# Designing a minibinder against methionine–tRNA ligase

The surface this binder covers is built from short strands and loops, with exposed hydrophobic side chains lying among charged ones. It belongs to methionine–tRNA ligase from a candidate division WWE3 bacterium, and the sequence shown may be a single domain of the enzyme.

Target: MTPITKQKPEIDFEDFSKVEIRVGEIIECDYLEGSEKILKLKVDFGDLGLRQILSGIAKHYSPQELLKKKTLFVLNIKPRKILGYESQGMLFAADNQEGRPVFVVPEQNLHNGAEMI

The 93-residue binder approaches this surface with its second and third helices and a loop.

Starting design: MSSLSLREYYEGLRRLRRAAEEGDVDASFDLLYEIYVGLKETYPEFAKAVGKFNDVLADHGLLWIRNEEEKRKFLSLLDEFIDEFKKFVERNQ

Structure prediction before any mutation:
């Protein structure tokens, strides 16, 4: 039985405007200690500074593939601790039909920290 | 030696499971981290099992829980992990 896609309830624009999504540049990437599937990223958000972000995409991406990649992140999600490391944001991605996470990237170069709507 | 026993860590995982079902799943990651830290010091092979559980969560896209369907899947995977942990404890007694 295929999973049923469930549409989320409507929200007001004010609720949407609370979500902070920005361009970040991955300047360091390593496997998270104790894990084979989680990457530890150091992400440069320009004037907002550097953040450590954990992402469970190592099954599909090596650390070297991600260096210097500019992609989208959610910044104001509550921090999460995984295996003793803190994640200060969340990588913004969508799984394709094969289950591979596909990044959402700027169509043209944007500065680090550029905010989505 | 005053560290927690494997049986005590197993009971901690059971309390974590009940708390996750009854409340906010986000707090369960904090509790799991505390268990991991304690295990890492005394029972490193069991701490490795926690790392593998986090890998299972990553494979299912469940490092953040977004809705009730994902919560049910998280709880199901947690139950499997706890059952395996119990078997490890029993084999090491």
């Amino acid at each position: 039985m295929t999973p049923i896609t469930k549409q989320k309830p409507e929200i007001d624009f004010e609720d949407f405007s609370k979500v902070e999504i920005r361009v970040g540049e991955i300047i360091e990437c390593d496997y998270l200690e104790g894990s084979e599937k989680i990457l530890k990223l150091k992400v440069d958000f320009g004037d907002l500074g550097l953040r450590q972000i954990l992402s469970g995409i190592a099954k599909h991406y090596s650390p070297q593939e991600l260096l210097k990649k500019k992609t989208l992140f959610v910044l104001n999600i509550k921090p999460r601790k995984i295996l003793g490391y803190e994640s200060q944001g969340m990588l913004f991605a969508a799984d394709n039909q094969e289950g591979r996470p596909v990044f959402v990237v700027p169509e043209q170069n944007l500065h680090n920290g550029a905010e989505m709507i | 030696m005053s560290s927690l026993s494997l049986r005590e860590y197993y009971e901690g995982l059971r309390r974590l499971r009940r708390a996750a079902e009854e409340g906010d799943v986000d707090a369960s990651f904090d509790l799991l981290y505390e268990i991991y830290v304690g295990l890492k010091e005394t029972y490193p092979e069991f701490a490795k099992a926690v790392g593998k559980f986090n890998d299972v969560l990553a494979d299912h896209g469940l490092l953040w829980i977004r809705n009730e369907e994902e919560k049910r899947k998280f709880l199901s995977l947690l139950d499997e992990f706890i059952d395996e942990f119990k078997k490890f404890v029993e084999r090491n007694q």

All structures and binding effects here are computational predictions, with no experimental measurements behind them. Each step edits the best design so far and is compared with it. Residues belong to the binder unless identified as the target's.

## Contacts along the two helices

Step 1 is Y36I, in helix 2, where the tyrosine rests against the target's L83. Due to this edit, the predicted interaction is severely undermined. No reliable bound structure emerges. Isoleucine is hydrophobic too, but it is shorter and may be unable to replace the broad face of the ring.

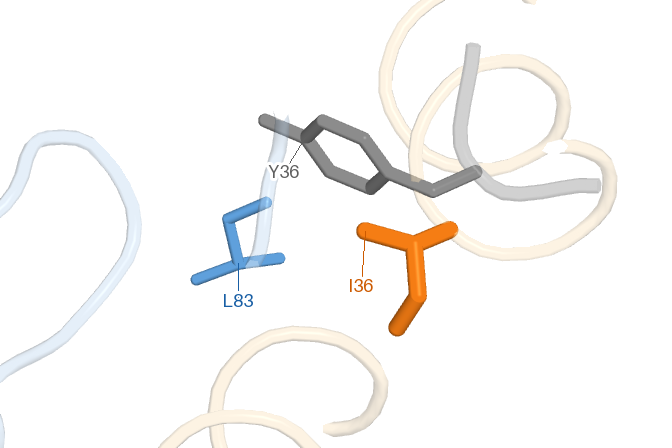
Y36I overlaid on the earlier pose near target L83, with the old side chain gray, the new one orange and target residues blue. Each close-up shows one of several predicted models, with close polar atoms joined by dashes; only those that persist from model to model count as bonds in the text.

Step 2 is D55L, in helix 3. The aspartate nestles against the target's S35, E36 and K37, hydrogen bonding to S35 and to the backbone of the other two, despite sharing the charge of E36. With D55L, the binder's modelled hold on the target loosens greatly. The binder cannot be placed with confidence, plausibly because leucine's side chain accepts no hydrogen bonds.

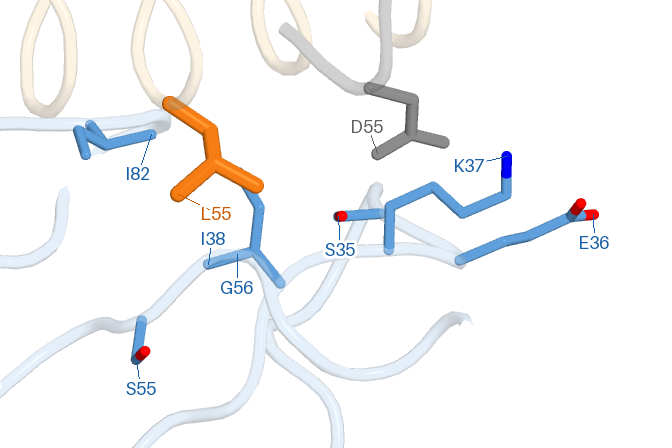
D55L overlaid on the earlier pose, near target S35, E36 and K37.

Step 3 combines D26N and A58F. In helix 2, D26 forms a salt bridge with the target's R80; in helix 3, A58 touches the target's G56. The model suggests that the pair leaves affinity about where it was, and neither edit is kept. N26 hydrogen bonds to the same arginine, while F58 spreads over the target's I38, L54, S55, G56 and I82. The pose shifts, so the added packing may be offset by the lost salt bridge and contacts surrendered elsewhere.

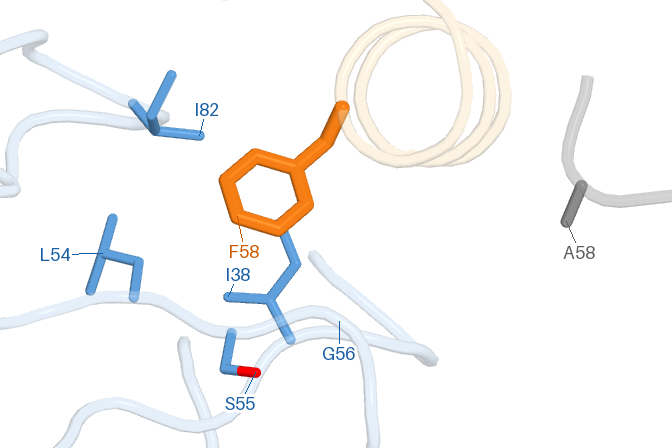
A58F with target I38, L54, S55, G56 and I82, the old binder overlaid on the new pose.

Step 4 tries D26Q and A58G at the same contacts with the target's R80 and G56. When these enter the best design so far, predicted binding declines steeply. No dependable pose is found. Glutamine lacks the charge, and glycine removes a methyl group and tends to destabilize helices; either could contribute.

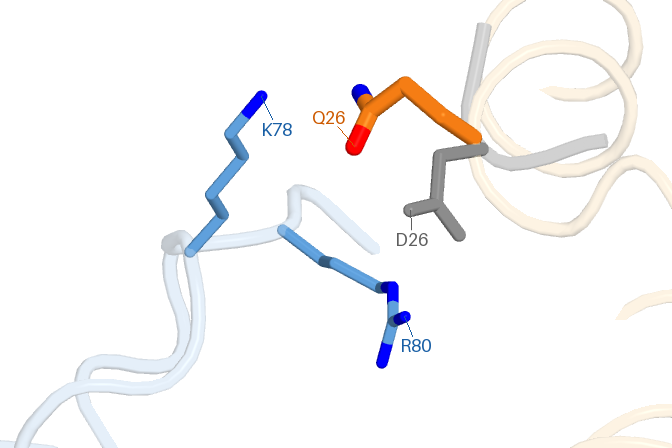
D26Q near target K78 and R80.

Step 5 is Y33S, replacing a helix 2 tyrosine that lies against the target's K81 and G84. This edit strengthens predicted binding and is carried forward. Serine touches the target's K81 and L83 and hydrogen bonds to the backbone of its G84. Nearby, F29 and Y36 gain contacts, although L63 loses some. A small polar residue seems to fit this stretch of backbone better than a bulky ring.

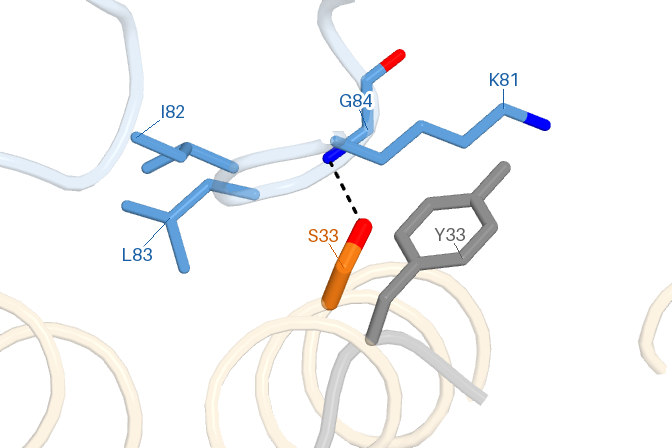
Y33S beside target K81, I82, L83 and G84.

## Charged and polar positions

Step 6 swaps charges in helix 2 with K40E and E41K. K40 makes a salt bridge with the target's E33, whereas E41 has no lasting target contact. With both edits, the design likely ranks below the best design so far as a binder. E40 now sits near the target's E33, and K41 finds no partner. Repulsion between the glutamates is a reasonable explanation, though the pair does not isolate it.

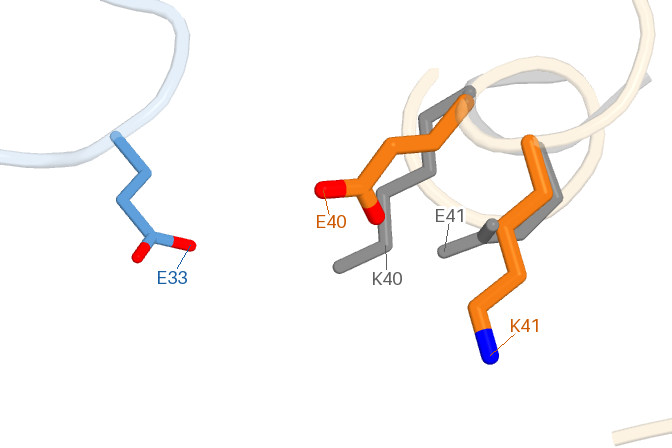
K40E and E41K, with target E33.

Step 7 brings D59Y and H60R into helix 3. D59 packs and pairs its charge with the target's K37, while H60 only grazes the target's D95. Due to these edits, the computed interaction is undermined. Tyrosine merely brushes the target, and arginine makes no stable contact. The likely cost is a salt bridge lost with little in return.

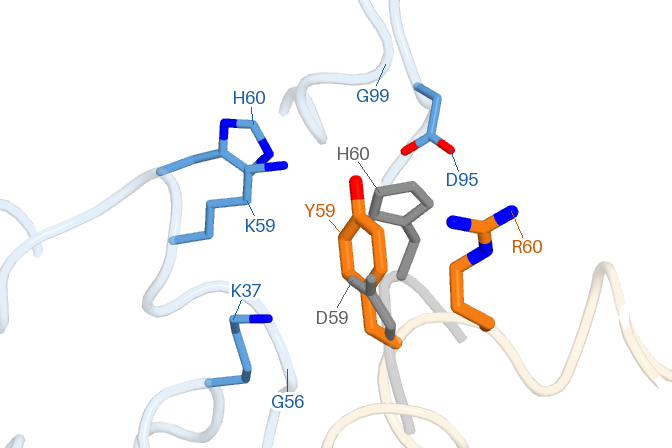
D59Y and H60R near target K37, G56 and D95.

Step 8 combines S33Y with D55S. S33 hydrogen bonds to the backbone of the target's G84, and D55 to its S35 and the backbone of its E36. With this pair, the predicted hold loosens sharply. The complex has no trustworthy pose. Restoring tyrosine undoes the gain of step 5, and serine may be too short to replace aspartate's bonds, but their shares cannot be separated.

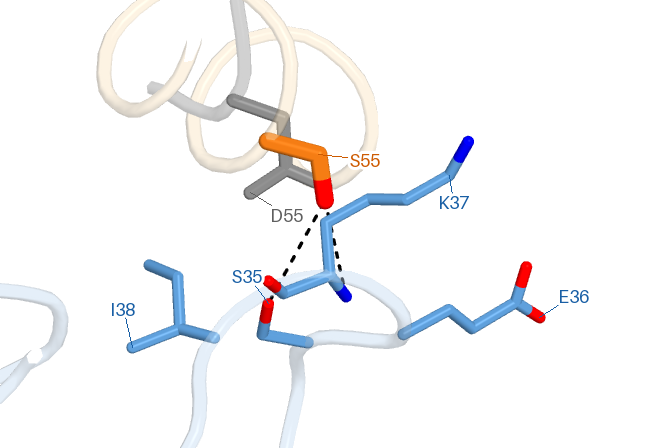
D55S beside target S35, E36, K37 and I38.

## Around the target's I82 and L83

Step 9 is N54M, in helix 3, where asparagine now touches the target's L83. The model suggests that this edit leaves affinity far lower than before. Methionine reaches both I82 and L83 on the target, S33 trades packing on that leucine for a bond to its backbone, and K40 loses its salt bridge. These changes do not readily explain so large a drop.

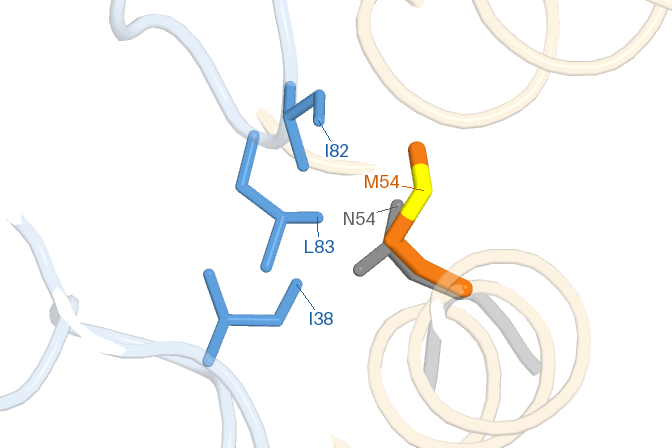
N54M near target I38, I82 and L83.

Step 10 pairs N54M with E41K, again replacing the asparagine against the target's L83 and the glutamate with no lasting contact. When both are introduced, predicted binding improves, and both are kept. M54 packs as in step 9, but the K40 salt bridge survives, D26 gains one with the target's K78, and L62 reaches the target's I38. K41 still has no steady partner, so its influence is presumably indirect, perhaps through the helix's charge balance. An edit's effect can depend on what accompanies it.

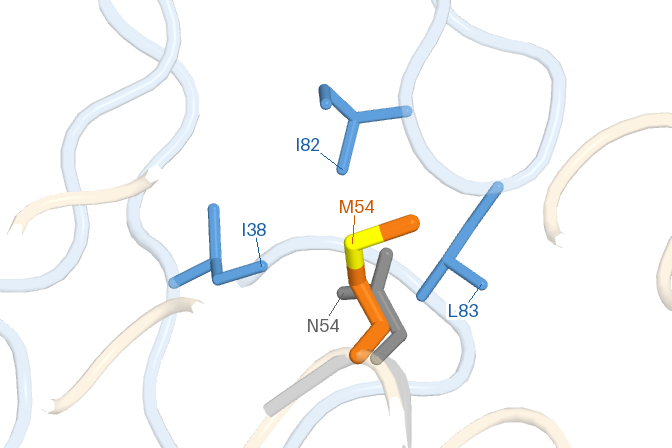
N54M, made together with E41K, near target I38, I82 and L83.

## The binder's loop and the neighboring helices

Step 11 is I65P, at a loop residue with no persistent target contact. The edit greatly strengthens predicted binding and is retained. Proline only skims the target's R80, but L63 takes over from L62 against the target's I38, and D55 regains its backbone bond to the target's K37. Proline restricts backbone motion, so it may hold the loop in a shape suited to binding.

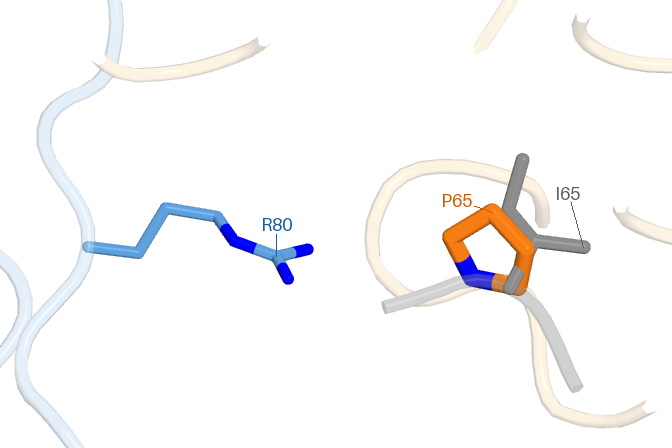
I65P near target R80, the old binder overlaid on the new pose.

Step 12 is K40T, replacing the lysine paired with the target's E33. With this edit, the binder likely ranks alongside the best design so far, which stays in place. Threonine makes no steady contact, suggesting that this salt bridge contributes little. Removing a charge, as here, may cost less than reversing it, as in step 6.

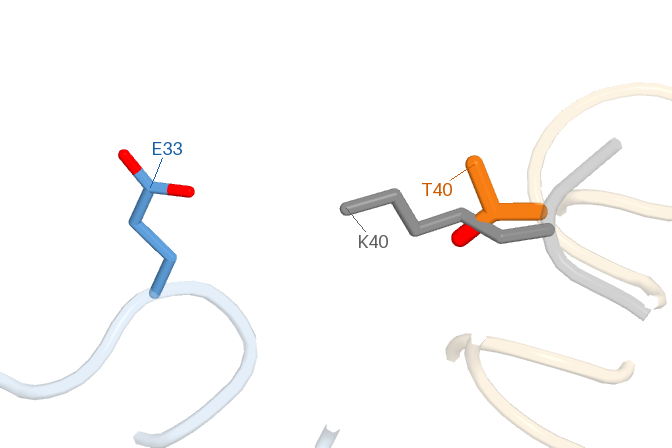
K40T near target E33.

Step 13 combines F29M and D55Q. F29, in helix 2, leans on the target's R80, and D55 bonds to the target's S35–K37 loop. Due to these edits, the modelled interaction is badly undermined. Methionine still touches the arginine, but glutamine keeps only the hydrogen bond to the target's E36 backbone, and W64 leaves the target's S87. The thinner bonding network fits the earlier losses involving position 55, though F29M may share responsibility.

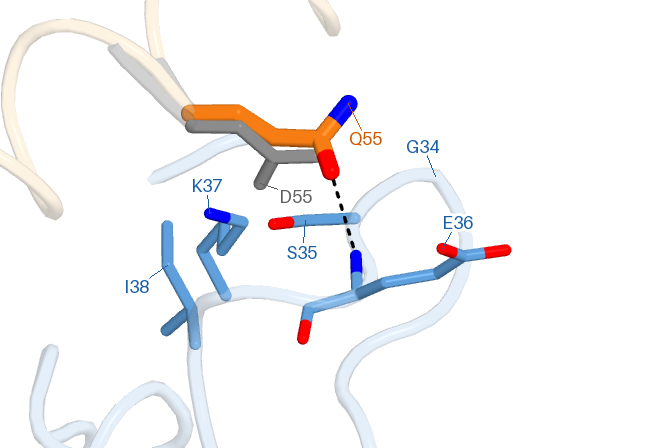
D55Q beside target S35, E36 and K37.

Step 14 makes F29E and K40A, replacing the ring on the target's R80 and the partner of its E33. With these edits, the predicted hold loosens. E29 gains a salt bridge to the arginine and A40 has no lasting contact, while M54 and W64 lose the target's I82 and S87, respectively. Since K40T was tolerated, losing the ring is the likelier cause, though it is not tested alone.

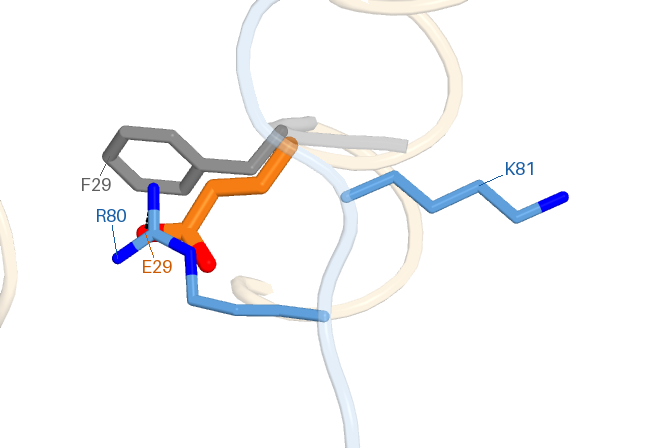
F29E beside target R80 and K81.

Step 15 is D59E, lengthening the acid paired with the target's K37. The model suggests that this leaves affinity roughly where it was, and the aspartate stays. Glutamate preserves both packing and salt bridge, and A58 gains contacts with the target's K37 and G56. Charge appears to matter more here than exact length.

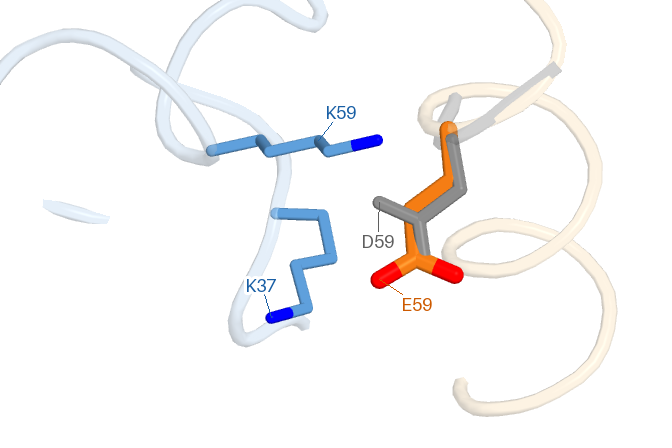
D59E near target K37 and K59.

Step 16 is P65E, replacing the loop proline that skims the target's R80. When it is introduced, predicted binding declines drastically. No convincing pose remains, even though an acid might seem a natural partner for arginine. This supports the inference that proline helps by shaping the loop.

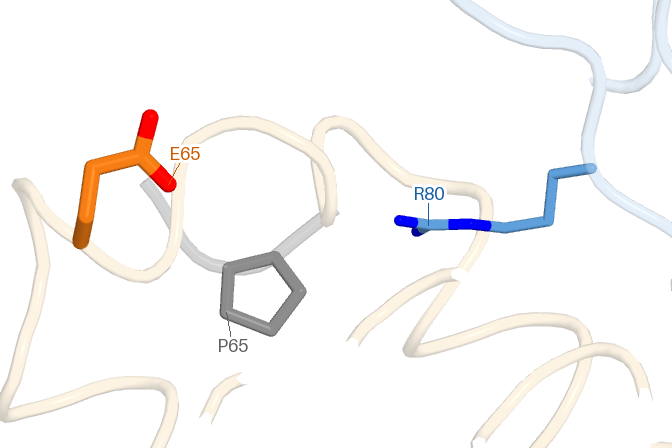
P65E overlaid on the earlier pose near target R80.

## What the target wants from a binder

The best design overall comes from step 11 and carries Y33S, E41K, N54M and I65P. It is predicted to bind far better than the starting design, with a confidently modelled interface.

Final design: MSSLSLREYYEGLRRLRRAAEEGDVDASFDLLSEIYVGLKKTYPEFAKAVGKFMDVLADHGLLWPRNEEEKRKFLSLLDEFIDEFKKFVERNQ

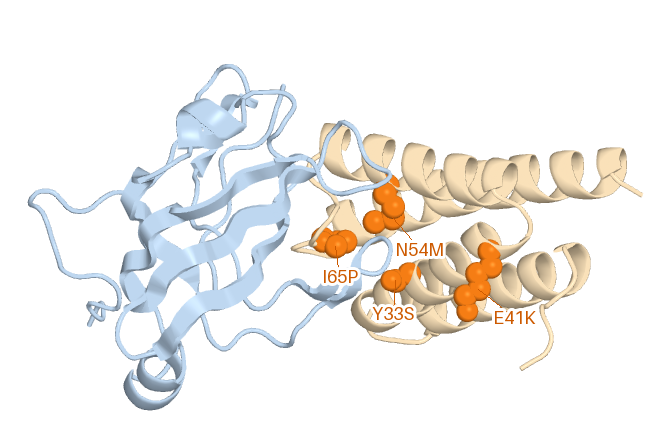
The final complex, with the target pale blue, the binder pale orange and side chains that differ from the start as orange spheres.

The predictions favor aspartate at 55, hydrogen bonded into the target's S35–K37 loop, and an acid of either length at 59 for the target's K37. They favor tyrosine at 36 against the target's L83, a small serine at 33 beside its G84 backbone, and probably phenylalanine at 29 on its R80. D26 also pairs with that arginine, although a variant with asparagine there held level.

Methionine at 54 covers the target's I82 and L83, but is favored only together with lysine at 41. In the binder's loop, L63 and W64, neither of them edited, supply hydrophobic packing, and proline at 65 is strongly preferred. Position 40 can give up its salt bridge, though an acid facing the target's E33 looks unfavorable.

The predictions argue against replacing D55, Y36 or P65, restoring bulk at 33, and probably against losing the charge at 59. They also caution against judging an edit by its new contacts, since added packing or a fresh salt bridge does not always bring better predicted binding.